User: My target is antibiotic biosynthesis monooxygenase from Alphaproteobacteria: MEREGEMLVISGIFRIAPECRDRAFALARDMARASRAEDGCHAYSFYADIEDENVLRIFEEWVSDEALAAHFRTPHMKTFQTGMADLKILSRDVTKYEIAQASAL

My starting design is a 72-residue minibinder: GYIIKKKYRLKNKDGEEVEVYVYFDENGKPINADADFFDILFDILTDDDEDEYEVLDGDVDELKEIYSELAV

Here is the predicted structure of the unmutated complex.
């Protein structure tokens, strides 16, 4: 199934202090489950780097900017953000990509 | 690298002053913030009566942008 227009990909990397990893995993798991239930969410998952378990990648697909904006206003976003505030995050690098076209390989 | 923290004074819905920190990397990009920052900014973004909230030090639009940069 092809989608046209302004599909969005969010890809980010977080480095988490080792003592915070288990808490980060729990928060990320709950966030991903709730986010995947949102209208307009086509993908939302956290992944631990197999070469460094303190590095998490987030990968998201959203149907539109409007869907992404609604995502920022959800109660589970508030829960996630306030939980992450207690964690020592050593670095983050998150990018939004506007996708003109996507097709299966 | 090093982390820079910046203090902001906000008023919550009850009219109480709250001091919160936002944490930035050496390039000036936000990487985290205190929980009260997220709580207050979420209320500002979702509450129809946002005039009850106040940024005492700085610009509410700056803080909204920081919130958006920290959201995933």
């Amino acid at each position: 199934m092809e989608r046209e227009g302004e599909m969005l990909v969010i890809s980010g990397i977080f480095r988490i202090a080792p003592e915070c990893r288990d808490r980060a995993f729990a928060l990320a798991r709950d966030m991903a489950r709730a986010s995947r239930a949102e209208d307009g969410c086509h993908a939302y998952s956290f992944y631990a780097d197999i070469e460094d378990e303190n590095v998490l990648r987030i990968f998201e697909e959203w149907v539109s900017d409007e869907a992404l904006a609604a995502h920022f206003r959800t109660p589970h976003m508030k829960t996630f953000q306030t939980g992450m505030a207690d964690l020592k995050i050593l670095s983050r690098d998150v990018t939004k990509y506007e996708i003109a076209q996507a097709s299966a390989l | 690298g090093y982390i820079i923290k910046k203090k902001y004074r906000l008023k919550n819905k009850d009219g109480e002053e709250v001091e919160v920190y936002v944490y930035f990397d050496e390039n000036g990009k936000p990487i985290n913030a205190d929980a009260d920052f997220f709580d207050i900014l979420f209320d500002i973004l979702t509450d129809d009566d946002e005039d009850e909230y106040e940024v005492l030090d700085g610009d509410v639009d700056e803080l909204k942008e920081i919130y958006s940069e920290l959201a995933v």

How does it sit?

Advisor: The binder's first helix lays Phe38 and Phe42 along a helical stretch of the target, from Arg73 to Ala85. Its third strand meets target Met84, Leu87 and Arg92, and its terminal Val72 rests against target Phe14, Phe80 and Val94. All structures and binding outcomes here are computed predictions, not measurements.

User: Binder Ala35 touches target Thr82, and binder Tyr67 hydrogen-bonds to target Phe72's backbone. Say we introduce A35K and Y67F: gain, loss or no real change?

Advisor: No real change is predicted, so neither is kept. Lys35 adds a salt bridge to target Asp86, while Phe67 loses the hydrogen bond. The effects may cancel, or both be small.

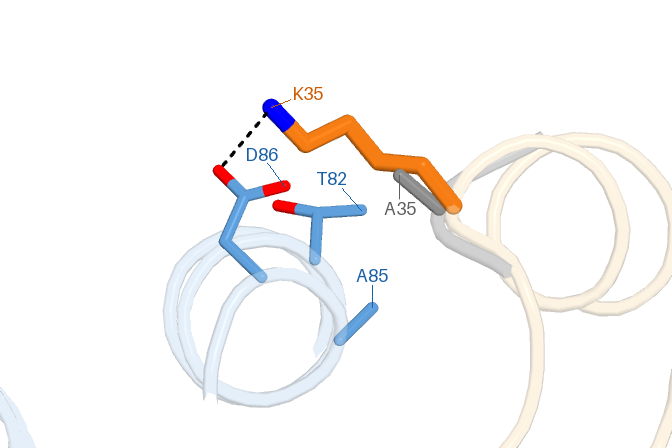
A35K beside target Thr82 and Asp86, with the old side chain gray, the new one orange and target residues blue. Only one of the repeated predictions is pictured each time, with dashes for its possible hydrogen bonds; the text goes by what most predictions agree on, which may be fewer bonds.

User: Binder Asp48 has no steady contact, and Ala71 touches target Phe72 and Met77. Following D48G and A71P, how does the mutant compare?

Advisor: It is predicted to bind better and becomes the running best. Pro71 keeps both partners, and binder Phe42 gains target Met77, though some other contacts go. Proline may stiffen the tail, but either mutation could be responsible.

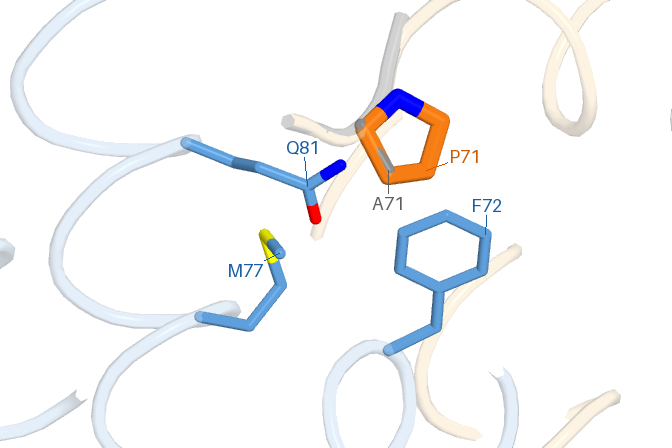
A71P with target Phe72, Met77 and Gln81.

User: Binder Ile31 touches target Arg92, while Val72 meets target Phe14 and Val94, its backbone bonding to target Tyr44 and His71. Before I order I31L with V72R, does it hurt?

Advisor: Yes, predicted binding suffers badly. Leu31 shifts to target Leu90 and Ser91, and Arg72 trades all of valine's contacts for target Phe72. A long, charged side chain probably fits valine's hydrophobic site poorly.

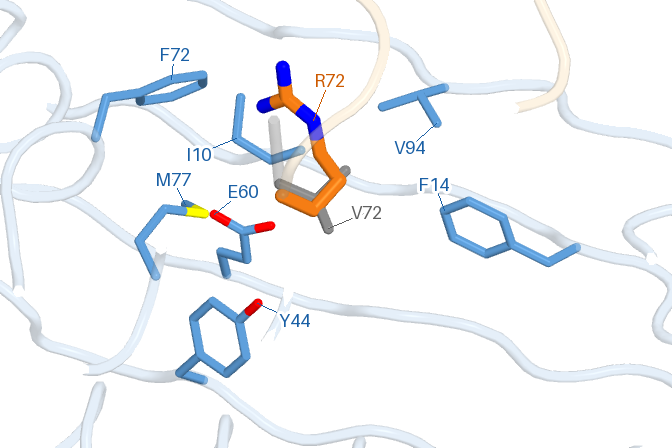
V72R with target Phe14, Tyr44, Phe72 and Val94.

User: Binder Leu70 lies against target Arg92 and makes a backbone bond to it. What happens with L70Q plus V72H, replacing that same valine?

Advisor: Modelled binding gets much weaker. No reliable pose emerges, so blaming the loss of hydrophobic side chains is only an inference.

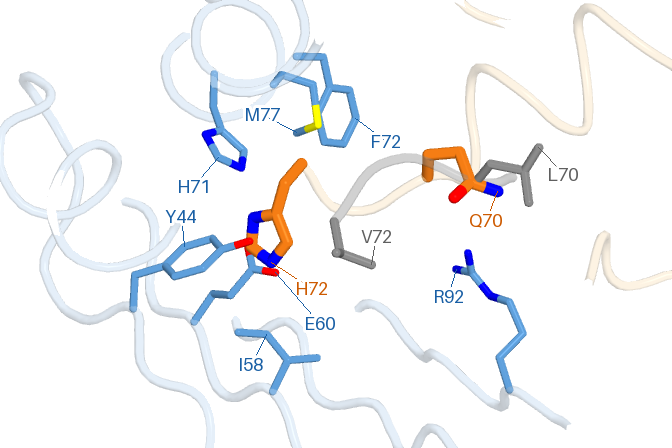
V72H and L70Q overlaid on the earlier pose, near target Tyr44, His71 and Arg92.

User: Binder Phe38 touches target Gln81 and Ala85. Is F38W, with L70E beside target Arg92, a gain or a loss?

Advisor: A large predicted loss, with no dependable placement. Tryptophan may be too bulky, or glutamate a poor substitute for nonpolar leucine.

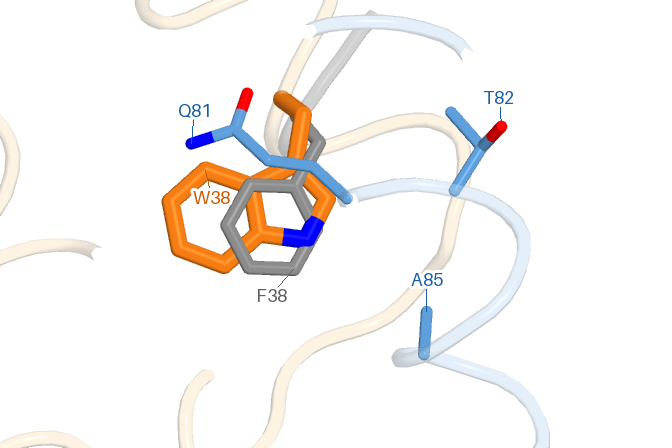
F38W overlaid on the earlier pose, near target Gln81, Thr82 and Ala85.

User: Binder Ala33 grazes target Ala85, and Phe42 spans target Arg73, Thr74, Met77 and Lys78. Verdict on A33R with F42I?

Advisor: Strongly detrimental, as modelled. The pose is too uncertain for contacts to explain it, though isoleucine lacks the ring's broad face and arginine needs much more room.

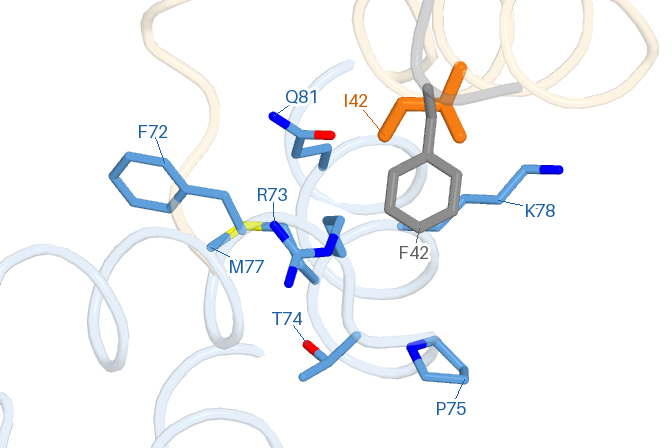
F42I overlaid on the earlier pose, near target Arg73, Thr74, Met77 and Lys78.

User: Binder Ala35 now brushes target Thr82 and Ala85, and Thr46 touches target Arg73. Say we make A35G and T46E: gain, loss or neither?

Advisor: A large computed loss. Glu46 still meets target Arg73, but binder Phe42 loses target Arg73, Thr74 and Met77. Glycine may loosen the helix, or glutamate displace it.

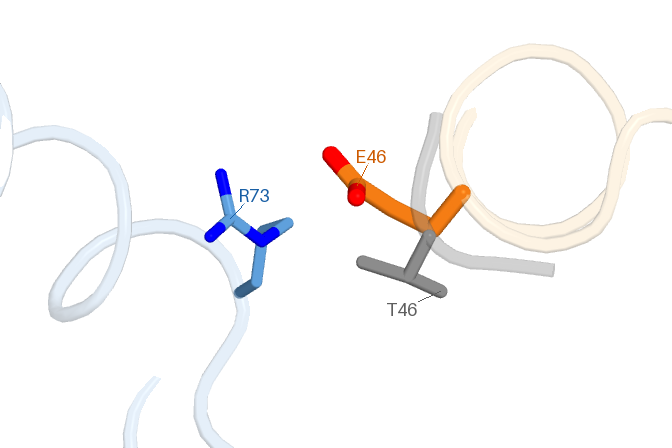
T46E with target Arg73.

User: Binder Asp39 touches target Lys78, as Phe42 does. Following D39E and F42N, how does binding compare with the running best?

Advisor: It is predicted to be worse. Glu39 has no stable partner, Asn42 retains only target Lys78, and binder Asp43 loses its salt bridge there. Small, polar asparagine probably cannot cover the ring's patch.

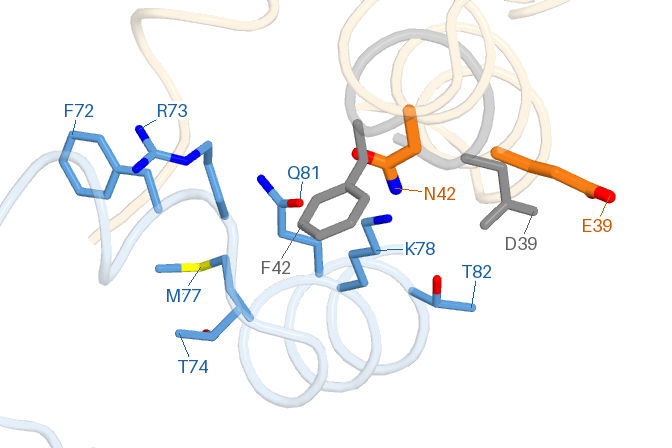
F42N and D39E with target Arg73, Met77 and Lys78.

User: Binder Asp34 skims target Ala85, and Ile31 still touches target Arg92. Before I order I31L with D34S, does it hurt?

Advisor: No, it is predicted to help, and this mutant becomes the running best. Leu31 spans target Leu90, Ser91 and Arg92, binder Tyr23 hydrogen-bonds to target Asp86, and binder Ile3 reaches target Lys88. Leucine may suit that strand, and removing a negative charge may ease the approach to Asp86. This also suggests V72R drove the earlier loss involving I31L.

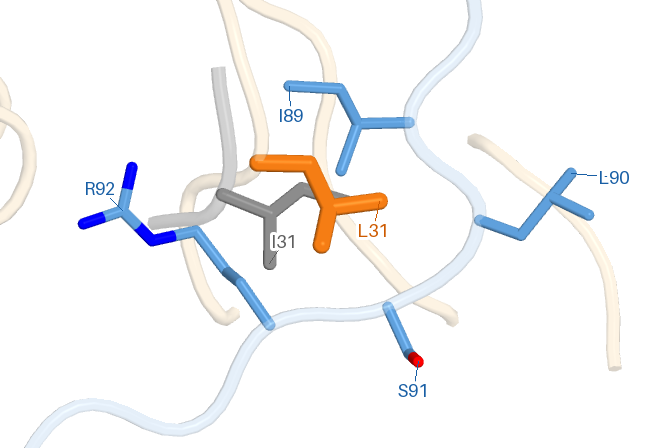
I31L with target Leu90, Ser91 and Arg92.

User: What happens with F38T and V72I, replacing the ring on target Gln81 and Ala85 and the valine on target Phe14 and Val94?

Advisor: Expected binding weakens sharply. Ile72 keeps valine's contacts and adds target Phe46 and Phe80, while Thr38 loses target Ala85. The missing ring may be responsible, though isoleucine could also crowd its site.

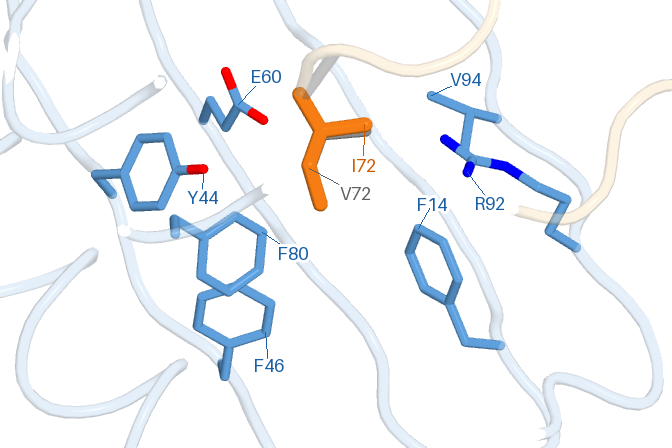
V72I with target Phe14, Phe46, Phe80 and Val94.

User: Binder Pro30 hardly reaches target Arg92, and Phe42 holds its patch around target Met77. Is P30V with F42W a gain or a loss?

Advisor: Seemingly a wash in the prediction, so the running best stands. Trp42 covers most of the patch and hydrogen-bonds to target Gln81, while binder Asp39 loses target Lys78. Another aromatic appears tolerable here.

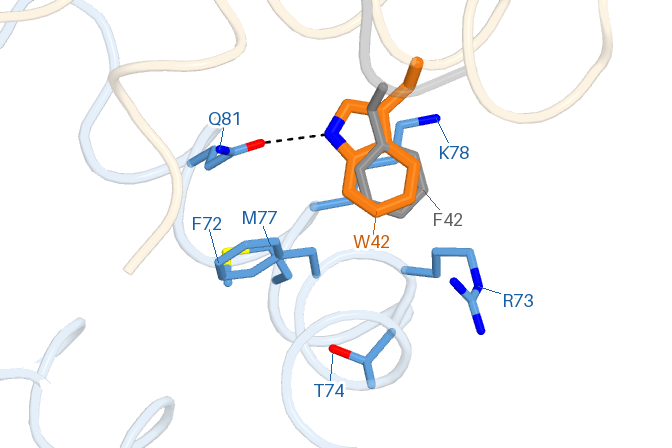
F42W with target Arg73, Met77, Lys78 and Gln81.

User: Say we replace that ring through F42S, and add D39E where aspartate now forms a salt bridge with target Lys78. Gain, loss or no change?

Advisor: A predicted loss. Ser42 hydrogen-bonds to target Lys78, but binder Glu39 and Asp43 do not bridge to it. That bond probably cannot replace broad aromatic packing and the charge pairs.

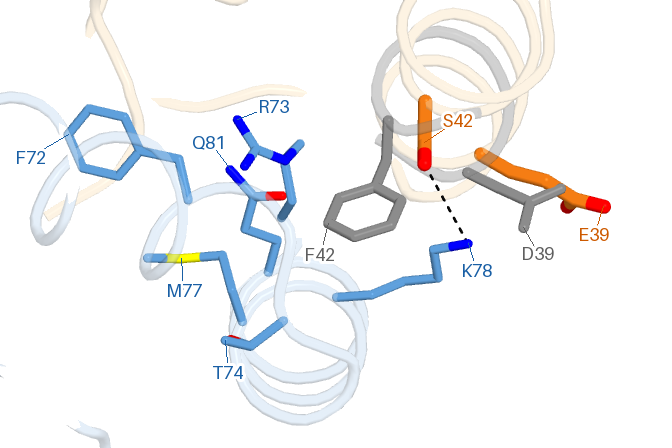
F42S and D39E with target Arg73, Met77 and Lys78.

User: Binder Glu69 bonds through its backbone to target Arg92, and Phe38 rests on target Gln81 and Ala85. Following F38E and E69V, how does binding compare?

Advisor: It is computed to be worse. Val69 keeps the backbone bond. Glu38 hydrogen-bonds to target Gln81 but leaves Ala85, and binder Tyr67 loses its own hold on Gln81. Again, a polar replacement may be no match for a ring.

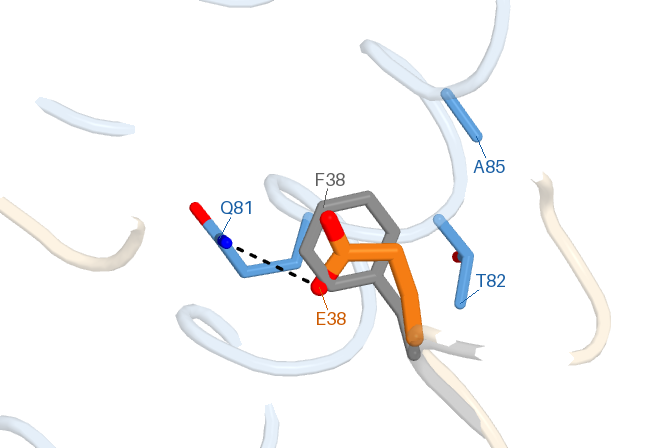
F38E with target Gln81, Thr82 and Ala85.

User: Binder Asp43 pairs with target Lys78, and Leu70's backbone with target Arg92. Before I order D43E with L70V, does it hurt?

Advisor: Yes, predicted binding suffers. Val70 preserves the backbone bond, but binder positions 39 and 43 both lose their salt bridges. Glutamate's extra length may misplace the charge.

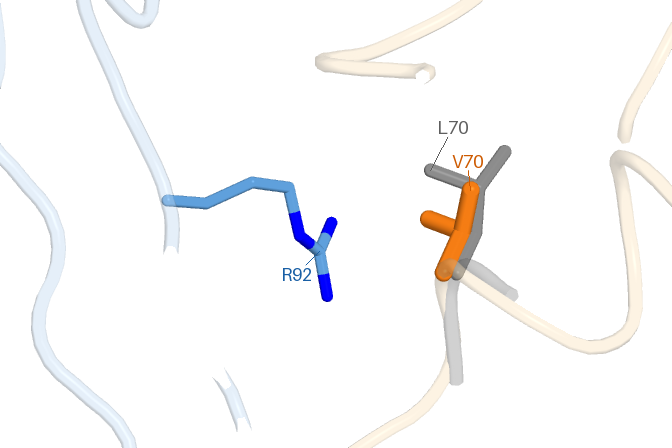
L70V with target Arg92.

User: Binder Ala33 shares a backbone hydrogen bond with target Asp86. What happens with A33M, plus E69D beside target Arg92?

Advisor: Modelled binding falls steeply. Asp69 keeps its backbone bond, but Met33 loses the one to target Asp86, and binder Phe38 leaves target Ala85. Bulk at position 33 may disturb the strand's fit.

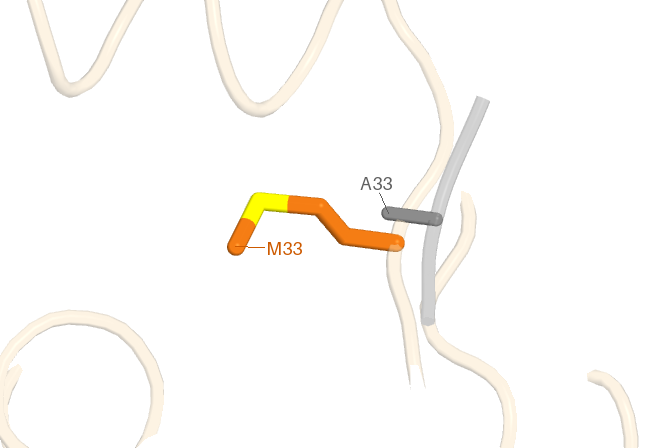
A33M, with no target residue close enough to be drawn.

User: Binder Ser34 lightly touches target Ala85 and Asp86, and Asp39 bridges to target Lys78. Is S34M with D39E a gain or a loss?

Advisor: A large loss, by prediction. Glu39 touches Lys78 without the salt bridge, and binder Tyr23 and Ala33 lose target Asp86. Methionine may disrupt that hydrogen-bond network.

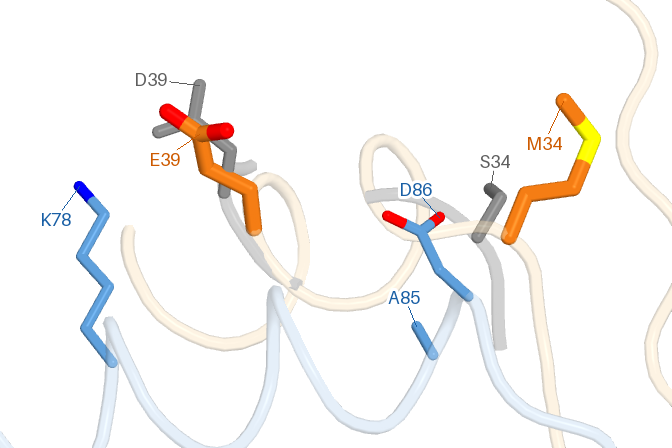
D39E and S34M with target Lys78, Ala85 and Asp86.

User: Binder Leu31 covers target Leu90, Ser91 and Arg92, which Glu69's backbone also holds. Verdict on L31F with E69D?

Advisor: Strongly detrimental in the prediction. Phe31 keeps only target Arg92, and binder Ile3 and Tyr23 lose target Lys88 and Asp86, respectively. The ring may fit poorly. Asp69 keeps its bond, but both mutants carrying it fare badly, so it may contribute.

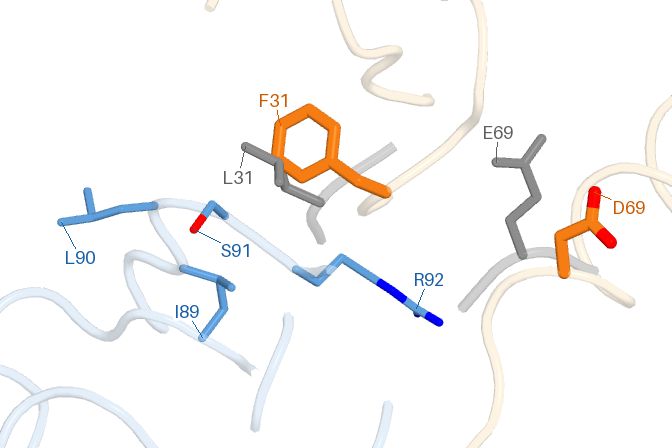
L31F and E69D with target Leu90, Ser91 and Arg92.

User: Which design is best overall?

Advisor: The one carrying I31L, D34S, D48G and A71P, which has a confidently modelled interface and is predicted to bind far better than the start: GYIIKKKYRLKNKDGEEVEVYVYFDENGKPLNASADFFDILFDILTDGDEDEYEVLDGDVDELKEIYSELPV

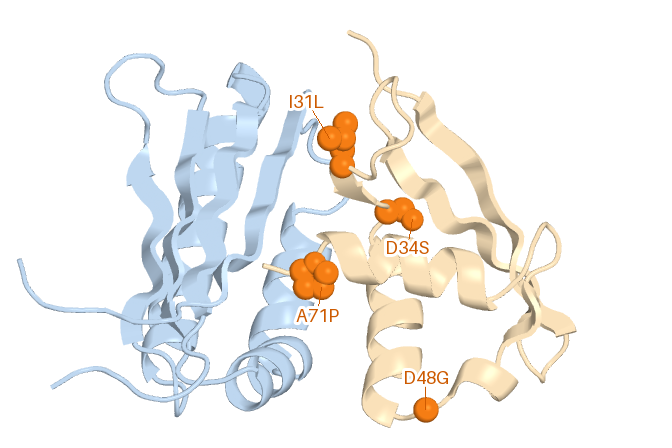
The final complex, with the target pale blue, the binder pale orange and side chains that differ from the start as orange spheres.

User: What does this target want from a binder?

Advisor: Mutations come in pairs here, so individual preferences are inferred. On the binder's first helix, the predictions favor Phe38 against target Gln81 and Ala85, an aromatic at 42 over target Arg73, Met77 and Lys78, and short acids, Asp39 and Asp43, pairing with Lys78.

Around the binder's third strand, they favor Leu31 along target Leu90 to Arg92, Asn32 bonding to the target backbone, and small residues at 33 and 34 near target Asp86. At the tail, they favor Glu69 and Leu70 with their backbones on target Arg92, then Pro71, and a compact, hydrophobic Val72 against target Phe14 and Val94.

They disfavor polar replacements for the binder's Phe38, Phe42, Leu70 or Val72, extra bulk at 31, 33, 34 or 38, and longer acids at 39 or 43.